Antibody mutations against a Cytophagales acyl carrier protein

The antibody Fv covered a helix of the Cytophagales acyl carrier protein and the loops on either side, a surface of valine and isoleucine side chains bordered by acidic ones. All structures and outcomes here came from computation, and none was measured in the laboratory.

Target sequence: MYVSTTTSPAHSRPSIEQQVFRIISKRKAIRASRVRKTASLARDLRFDTVDVVDIILELERNFSIVIPDEVPLYTVGDFVRYVRDHAAAA

Starting design: VH: QVQLVQSGAEVKKPGSSVKVSCKASGGTFGRNVINWVRQAPGQGLEWMGGILPSFSLTNYAQKFQGRVTITADKSTSTAYMELSSLRSEDTAVYYCARVGVGLGGPGHAMDVWGQGTTVTVSS VL: QSVLTQPPSASGTPGQRVTISCSGSSSNIGRGGVNWYQQLPGTAPKLLIYDNNKRPSGVPDRFSGSKSGTSASLAISGLQSEDEADYYCAAIDSRTSEPVFGGGIKLTVL

In silico complex, binder last:
């Protein structure tokens, strides 16, 4: 009889969520407490078109992903979900 | 292929308004910024503003703030630019242009341009 | 006056290499990527170079871009008569959050 075990890394690393939050809050120097998954980039965080493009470019660079034009990205949570699903974690 | 097709030339009187349309085809609409850039005769390119339709988010050049309104209709994949209180110095070719983002794309670069709409303001 | 500065004109002969300059500041070229647009007479601008030195599909490799500090350059090797056009550099100005252009440079092929 064999026993299968799963081990997690012993060291704490920033989660994908935390890393995405940092990228978004850095863009406008927004207090981190305002960056929540339900927050709309436009309505709640007041980002302009340049900010949204810069966020997308920085996410692509930091996570080595491609974010296609047709992906609907409205809230911080949308960005977190996309990066989580497509970042090279396998 | 993504294409942007603009409405036809306009002749306007000072003090009136003009509304130029820009229809996107052959690609997605809504997540791409659509910019408006004008070019007066013999002059350079001048950014007026842009819209990110999925966010209903607009950004206007300070020079045009209060005179320009940029909108989009996602159901027809069409962006609009309306310029009010027209003056003779508003005579120009008006371009719409798409910012391609994602897919390792050109960042803030405008990778697809409309054919241009000539607006002539004269009395 | 343009936020980005370009000379008003340049010229070359077929087969030559020409270099077109663009000067900005720490708030635009010094902070972000530079794009180049080609405008043939009577036509809309076309993206030629993005993010300093990248070519979109369909742009010949005789067009190359570079950036140093707050200045950018577009080089055209093997100059051809169809390269006669106006060339614009562009960047985002971080102070205003606006796309800004150079004044354009008319390249004449003699």
């Amino acid at each position: 009889m064999y026993v299968s075990t799963t081990t997690s890394p012993a060291h704490s690393r920033p989660s994908i969520e935390q890393q995405v939050f940092r990228i978004i809050s850095k863009r406008k120097a927004i207090r981190a407490s305002r960056v929540r998954k339900t927050a709309s980039l436009a309505r709640d965080l007041r980002f302009d078109t340049v900010d949204v493009v810069d966020i997308i470019l920085e996410l692509e660079r930091n996570f080595s992903i491609v974010i296609p034009d047709e992906v609907p990205l409205y809230t911080v949570g949308d960005f977190v979900r996309y990066v989580r699903d497509h970042a090279a974690a396998a | 292929q993504v294409q942007l097709v603009q409405s036809g030339a306009e002749v306007k009187k000072p003090g009136s308004s003009v509304k130029v349309s820009c229809k996107a085809s052959g690609g997605t609409f809504g997540r791409n910024v659509i910019n408006w850039v004008r070019q007066a005769p013999g002059q350079g390119l001048e950014w007026m503003g842009g819209i990110l339709p999925s966010f209903s988010l607009t950004n206007y050049a300070q020079k045009f703030q209060g005179r320009v309104t940029i909108t989009a209709d996602k159901s027809t994949s069409t962006a609009y630019m309306e310029l009010s209180s027209l003056r003779s110095e508003d005579t120009a070719v008006y371009y719409c242009a798409r910012v391609g983002v994602g897919l390792g794309g050109p960042g803030h670069a405008m990778d697809v341009w409309g054919q241009g709409t000539t607006v002539t303001v004269s009395s | 006056q343009s936020v980005l500065t370009q000379p008003p004109s340049a010229s070359g002969t077929p087969g030559q290499r020409v270099t077109i300059s663009c000067s900005g500041s720490s708030s635009n070229i010094g902070r972000g990527g530079v794009n180049w647009y080609q405008q043939l007479p009577g036509t809309a601008p076309k993206l030629l170079i993005y993010d300093n030195n990248k070519r979109p599909s369909g742009v010949p490799d005789r067009f190359s871009g570079s950036k140093s500090g707050t200045s950018a350059s577009l080089a055209i090797s093997g100059l051809q008569s169809e390269d006669e056009a106006d060339y614009y550099c562009a960047a985002i100005d971080s102070r205003t959050s606006e796309p800004v252009f150079g004044g354009g440079i008319k390249l004449t092929v003699l």

Numbering is sequential along each chain. H: and L: mark the binder's heavy and light chains, and residues without a prefix belong to the target.

1. H:L57I, H:V101L and L:I92V exchanged aliphatic residues. H:Leu57 had rested against Ala42 and Phe47 through Thr49, H:Val101 against Val53, and L:Ile92 against Val50. Relative to the start, predicted binding improved, and all three mutations were kept. H:Ile57 lost Phe47 and the other two only grazed the target, so the contacts did not explain the gain.

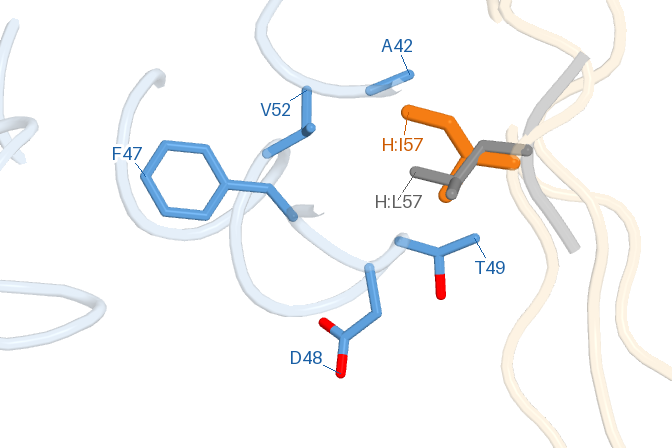
H:L57I beside Ala42, Asp48 and Thr49, with the old side chain gray, the new one orange and target residues blue. Here and below, any dashes link polar atoms that lie close in one sampled model; the text counts only contacts that most of the models share.

2. H:V33H, H:N59S and H:H108Y came next. H:Val33 had touched Thr49, H:Asn59 Asp48 and Thr49, and H:His108 Val50 and Val53 while hydrogen-bonding to Asp54. The mutant's modelled binding greatly underperformed the best design so far. It could not be placed reliably, perhaps because larger rings crowded Thr49.

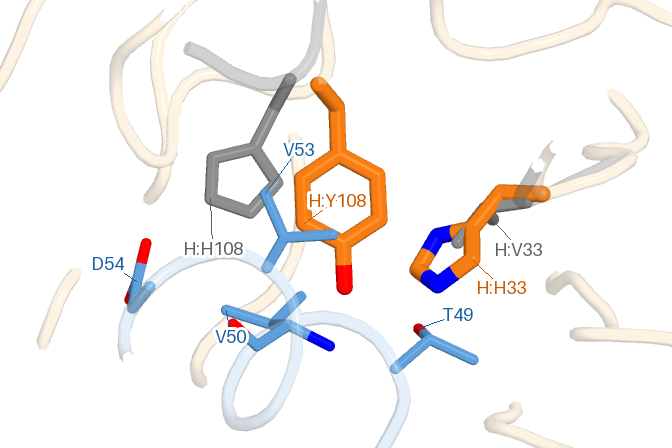
H:H108Y and H:V33H, overlaid on the earlier pose near Thr49 and Asp54.

3. H:N32S, H:I57L and H:T58I altered H:Ile57, which lay against Ala42, Asp48 and Thr49, and two marginal contacts. With these, the binder was predicted to hold less tightly. The restored leucine traded Ala42 for Val52, and H:Thr28 lost a hydrogen bond to Asp69, a possible cause.

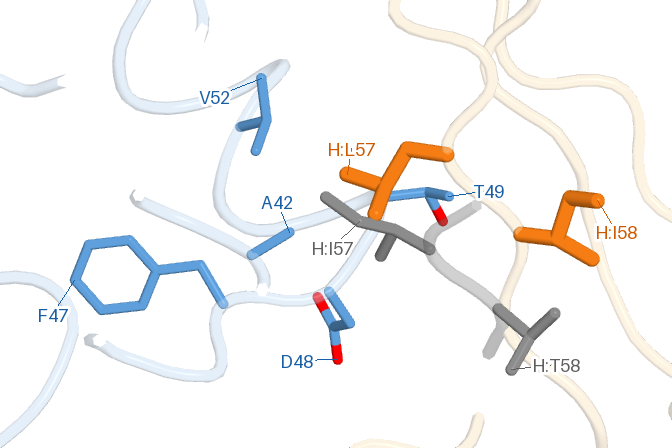
H:I57L and H:T58I near Ala42, Thr49 and Val52.

4. H:T28K replaced that partner of Asp69, alongside H:N59S and H:H108Y again. The mutant was expected to roughly equal the best design so far and was not kept. H:Lys28 touched Asp69, while H:Ser59 and H:Tyr108 hydrogen-bonded to Thr49, perhaps offsetting the lost bonds to Asp69 and Asp54. This made H:V33H the likeliest problem in mutant 2.

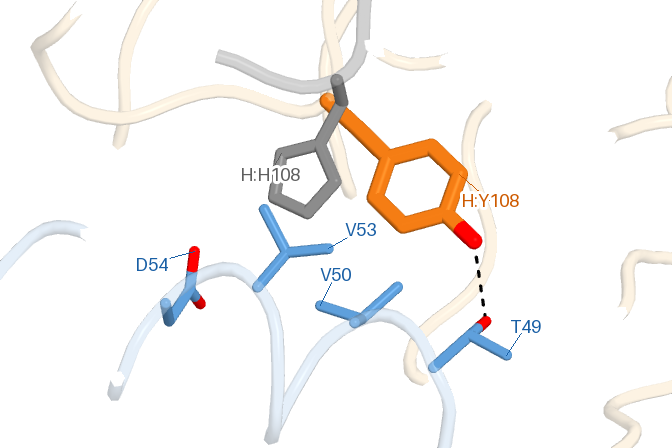
H:H108Y near Thr49, Val50, Val53 and Asp54.

5. H:R31Y, H:N59Y and L:V92F put aromatic rings at positions that had met Asp69, Asp48 with Thr49, and, faintly, Val50, respectively. The computed binding verdict was strongly unfavorable. No dependable arrangement emerged, and the combined bulk may not have fitted.

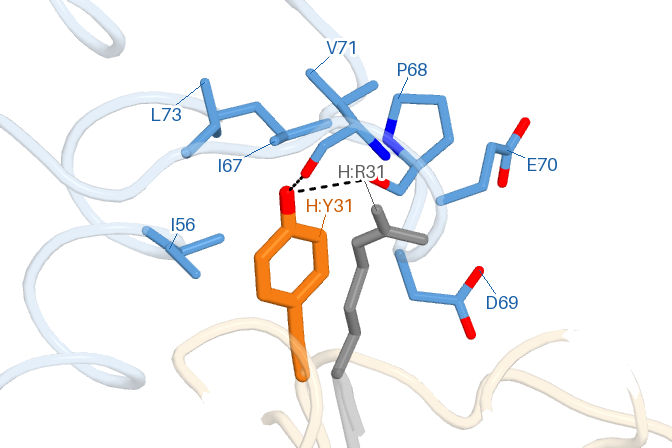
H:R31Y near Ile56, Pro68 and Asp69.

6. H:F55W and H:G102F accompanied H:H108Y. H:Phe55 had leaned on Leu73, H:Gly102 had grazed Glu60, and H:His108 had bonded to Asp54. Predicted binding remained about unchanged, and the mutations were not kept. H:Trp55 spread across Ile56, Asp69, Leu73 and Tyr74 and hydrogen-bonded to the Val71 backbone, while H:Tyr108 bonded to Asp48. Losing the Asp54 bond may have cancelled these additions.

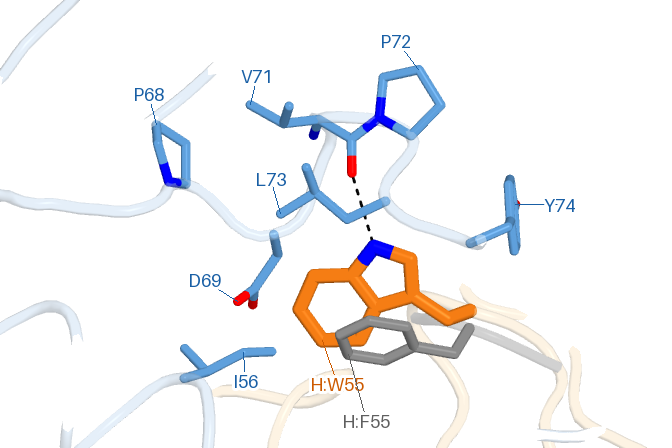
H:F55W near Val71, Leu73 and Tyr74, with the old binder overlaid on the new pose.

7. H:L52D, H:F55Y and H:G104H changed a leucine on Val52, the phenylalanine on Leu73 and a glycine with no lasting contact. The mutant's predicted binding trailed the best design so far by a wide margin. Its placement was uncertain, but a carboxylate probably suited neither Val52 nor the acidic surroundings.

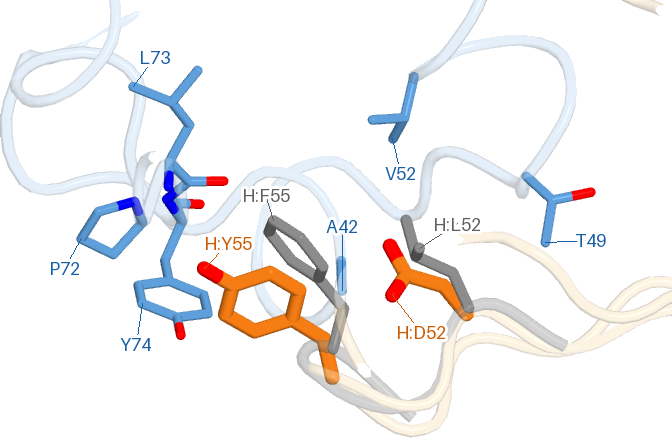
H:F55Y and H:L52D, overlaid on the earlier pose near Val52 and Leu73.

8. H:L52P, H:L101Q and H:L103G removed three leucines. The first had covered Val52, the second had brushed Val53 and Asp69, and the third Glu60 and Val66. With these, modelled binding was far weaker. The complex was poorly defined, plausibly because too little nonpolar surface remained to cover the helix.

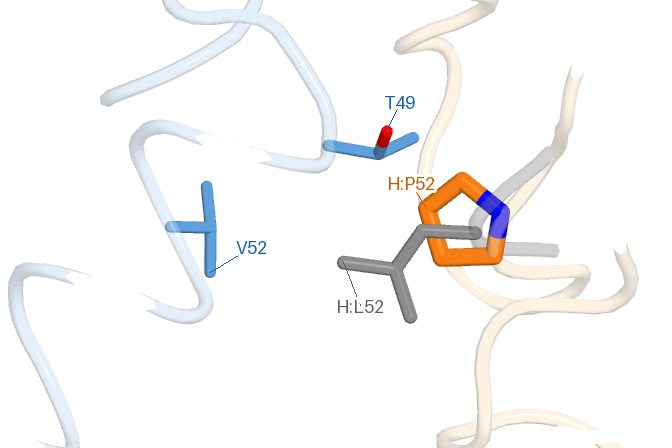
H:L52P, overlaid on the earlier pose near Thr49 and Val52.

9. H:R31N, H:F55T and L:S97I replaced an arginine against Asp69, the ring against Leu73 and a serine hydrogen-bonded to Asp48. The mutant was expected to fall far short of the best design so far. No trustworthy fit was found, and the missing charge, ring or hydroxyl could each have mattered.

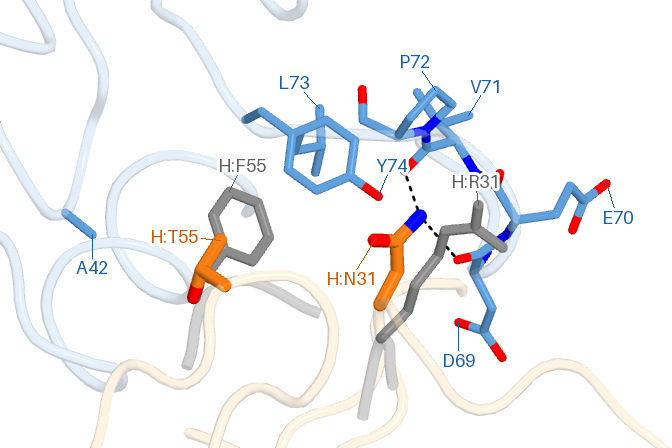
H:R31N and H:F55T near Asp69, Leu73 and Tyr74.

10. H:N32S, H:F55T and H:G107R changed the same ring and two residues that had skimmed Asp69 and Leu57. The predicted binding verdict was unfavorable. The geometry was again unreliable. The shared H:F55T suggested, without proving it, that threonine was too small for this hydrophobic patch.

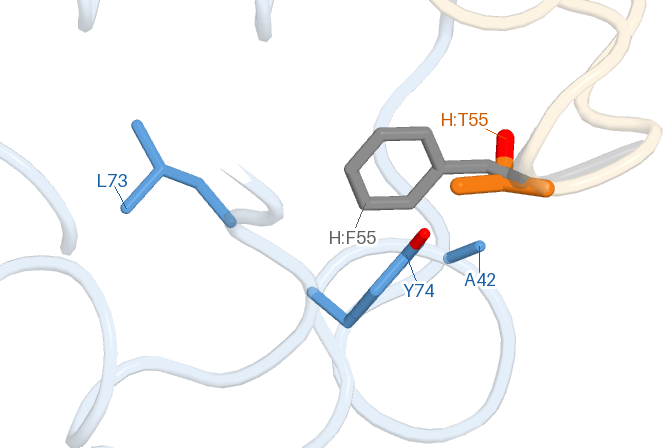
H:F55T, overlaid on the earlier pose near Ala42, Leu73 and Tyr74.

11. H:G100P, H:P106L and H:A109G changed CDR-H3 residues that had no consistent contact with the target. Relative to the best design so far, predicted binding improved greatly, and all three were carried forward. The new residues made no lasting contact either, but H:Val99 gained Val53, H:Leu101 gained Ile56 and H:Leu103 gained Arg61. Proline restricts a backbone and glycine loosens it, so relocating them probably reshaped the loop against the helix.

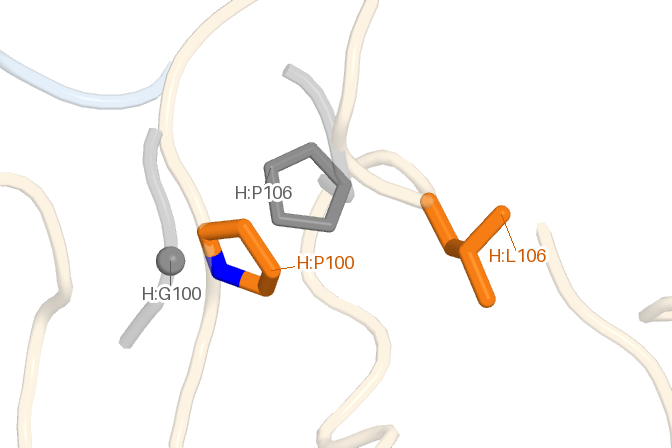
H:G100P and H:P106L, with no target residue close enough to be drawn.

12. H:S54Y, H:L101T and H:L103E followed. H:Ser54 had grazed Asp69 and Tyr74, H:Leu101 had covered Val53 and Ile56, and H:Leu103 had lain along Leu57, Glu60 and Arg61. The mutant's computed binding underperformed the best design so far. H:Thr101 lost Ile56, and H:Glu103 shifted to Val66 while keeping a backbone hydrogen bond to Glu60. Reduced hydrophobic cover and added negative charge were likely reasons.

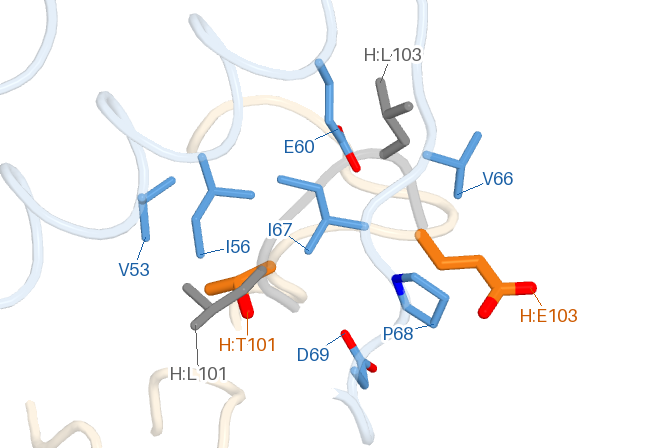
H:L103E and H:L101T near Val53, Ile56 and Glu60, with the old binder overlaid on the new pose.

13. H:R31H, H:L103W and H:H108E replaced the partners of Asp69, Glu60 and Asp54, respectively. With these, the binder was predicted to bind far less tightly. It adopted no clear position. Glutamate may have repelled Asp54, although the other mutations could also have contributed.

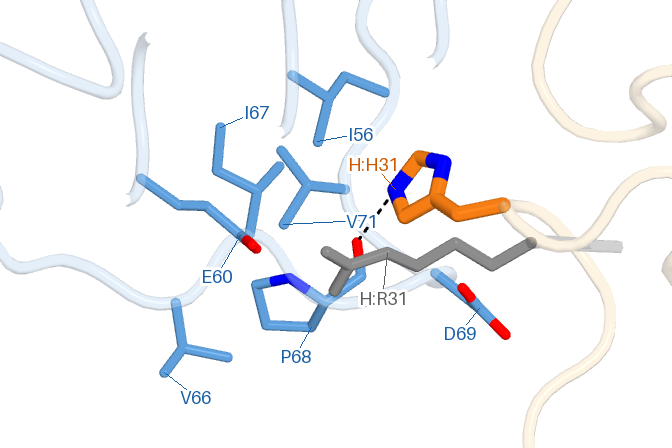
H:R31H near Ile56, Glu60 and Asp69.

14. H:F29H, H:N59L and H:G107M changed a phenylalanine without regular target contact, the asparagine against Asp48 and Thr49, and a glycine skimming Val53. The mutant was expected to bind far more weakly than the best design so far. No contacts could be assigned reliably. Losing the phenylalanine might have unsettled CDR-H1 from within.

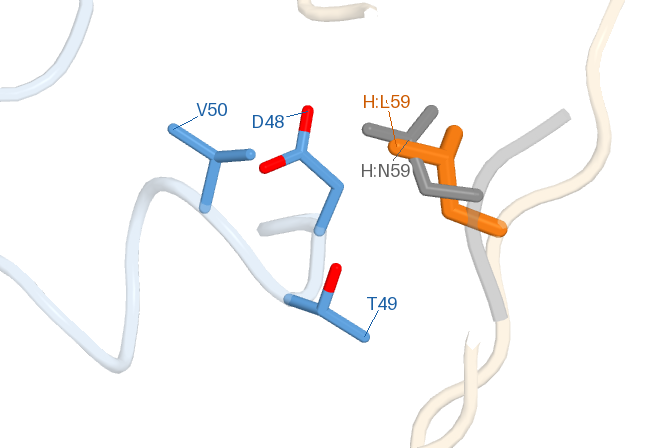
H:N59L near Asp48, Thr49 and Val50.

15. H:R31S, L:S97I and L:P99R replaced the arginine on Asp69, the serine bonded to Asp48 and a proline just reaching Val50. The modelled binding verdict was strongly unfavorable. H:Ser31 hydrogen-bonded to the Asp69 backbone, L:Ile97 lay against Asp48 and Val50, and L:Arg99 only brushed the helix. Removing a charge and a hydroxyl from beside the aspartates may have outweighed the new contacts.

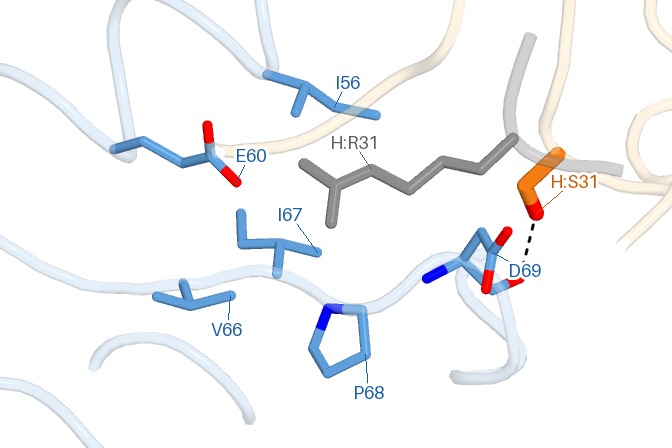
H:R31S near Ile67, Pro68 and Asp69.

16. H:L101W, H:G102V and L:S97N altered the leucine on Val53 and Ile56, a glycine grazing Ile56, Leu57 and Glu60, and the serine at Asp48. Predicted binding deteriorated sharply. H:Trp101 left Val53 and hydrogen-bonded to the Ile67 backbone, and L:Asn97 bonded to Asp48 and Asp51. However, H:Val99 lost Val53 and H:Leu103 lost Arg61, suggesting that extra bulk displaced CDR-H3.

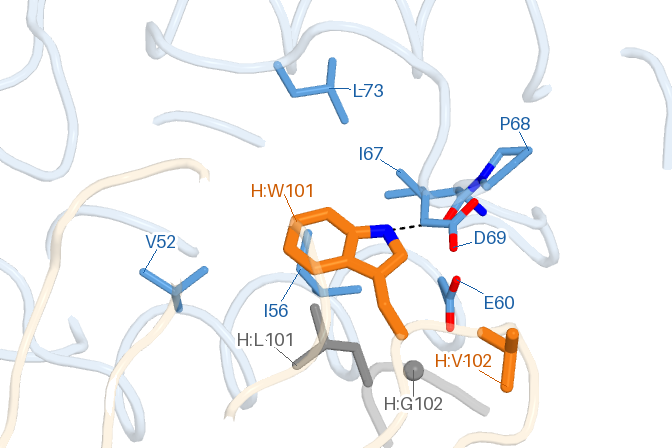
H:L101W and H:G102V near Ile56, Glu60 and Ile67.

17. H:T58N, H:L103E and L:S97L changed a threonine lightly touching Thr49, the leucine along Leu57, Glu60 and Arg61, and the serine at Asp48. The mutant's predicted binding greatly underperformed the best design so far. Its orientation was unresolved. Glutamate beside Glu60 and a nonpolar residue beside Asp48 both seemed poor matches.

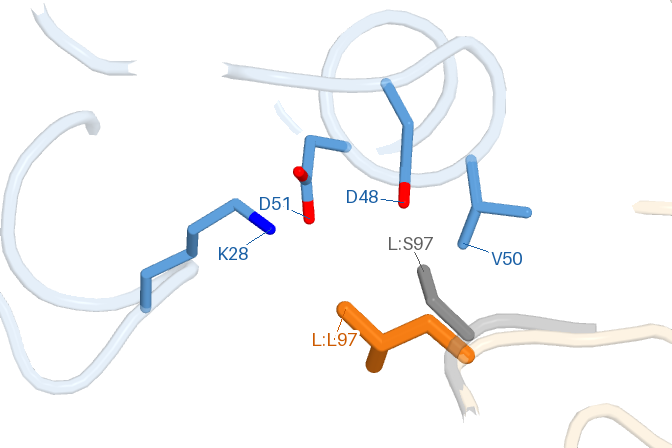
L:S97L, overlaid on the earlier pose near Asp48, Val50 and Asp51.

18. H:T28R, H:G30A and H:V33M replaced the threonine hydrogen-bonded to Asp69, a glycine without lasting contact and the valine on Thr49. With these, computed binding was much weaker. H:Arg28 met Glu70 instead and H:Met33 stayed on Thr49, while H:Val99 lost Val53 and H:Leu103 lost Glu60. Larger CDR-H1 residues may have tilted CDR-H3 off the helix.

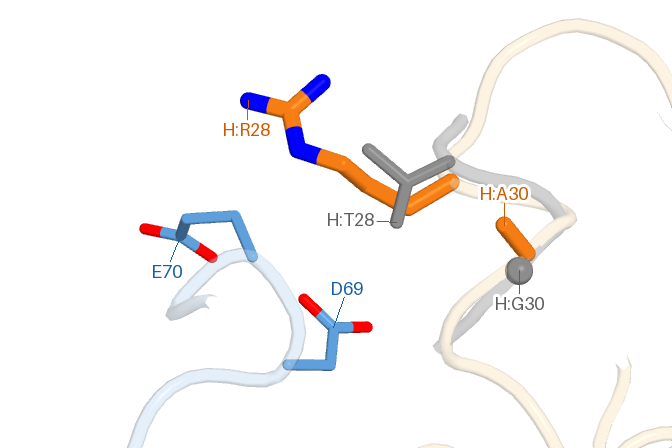
H:T28R and H:G30A near Asp69 and Glu70, with the old binder overlaid on the new pose.

The best design overall was mutant 11, which carried H:L57I, H:G100P, H:V101L, H:P106L, H:A109G and L:I92V. It was predicted to bind far better than the start, with moderate confidence in the modelled interface.

Final design: VH: QVQLVQSGAEVKKPGSSVKVSCKASGGTFGRNVINWVRQAPGQGLEWMGGILPSFSITNYAQKFQGRVTITADKSTSTAYMELSSLRSEDTAVYYCARVPLGLGGLGHGMDVWGQGTTVTVSS VL: QSVLTQPPSASGTPGQRVTISCSGSSSNIGRGGVNWYQQLPGTAPKLLIYDNNKRPSGVPDRFSGSKSGTSASLAISGLQSEDEADYYCAAVDSRTSEPVFGGGIKLTVL

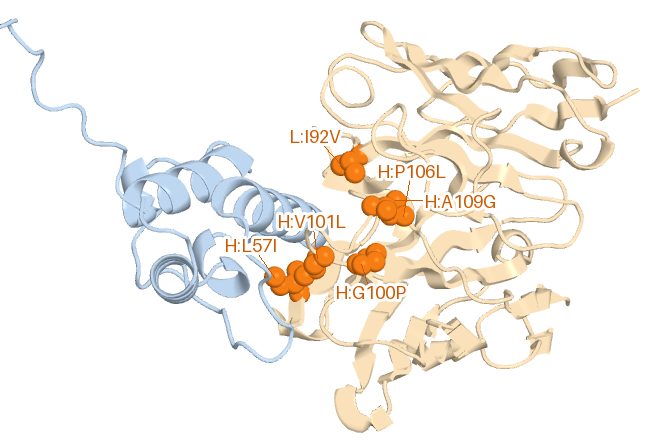
The final complex, with the target pale blue, the binder pale orange and side chains that differ from the start as orange spheres.

The predictions favored medium-sized aliphatic side chains over the target helix: H:Val33 on Thr49, L:Val92 on Val50, H:Leu52 on Val52, H:Val99 on Val53, H:Leu101 on Val53 and Ile56, and H:Leu103 along Leu57, Glu60 and Arg61. Beside them, H:Ile57 met Ala42, Asp48 and Thr49, and the ring of H:Phe55 met Val52 and Phe79. The acidic border appeared to suit hydrogen-bond donors or positive charge, with H:Thr28 and H:Arg31 at Asp69, H:His108 at Asp54 and L:Ser97 at Asp48. H:Trp55, H:Ser59 and H:Tyr108 were tolerated in some combinations.

The largest predicted gain came from CDR-H3 positions that apparently shaped the loop, whereas extra hydrogen bonds did not guarantee improvement. The predictions disfavored mutants that added acidic residues, stripped out interface leucines, shrank H:Phe55, made L:Ser97 nonpolar, or put bulkier residues in place of H:Val33 or H:Leu101. Because mutations always came in groups, each of these single-position preferences remained an inference.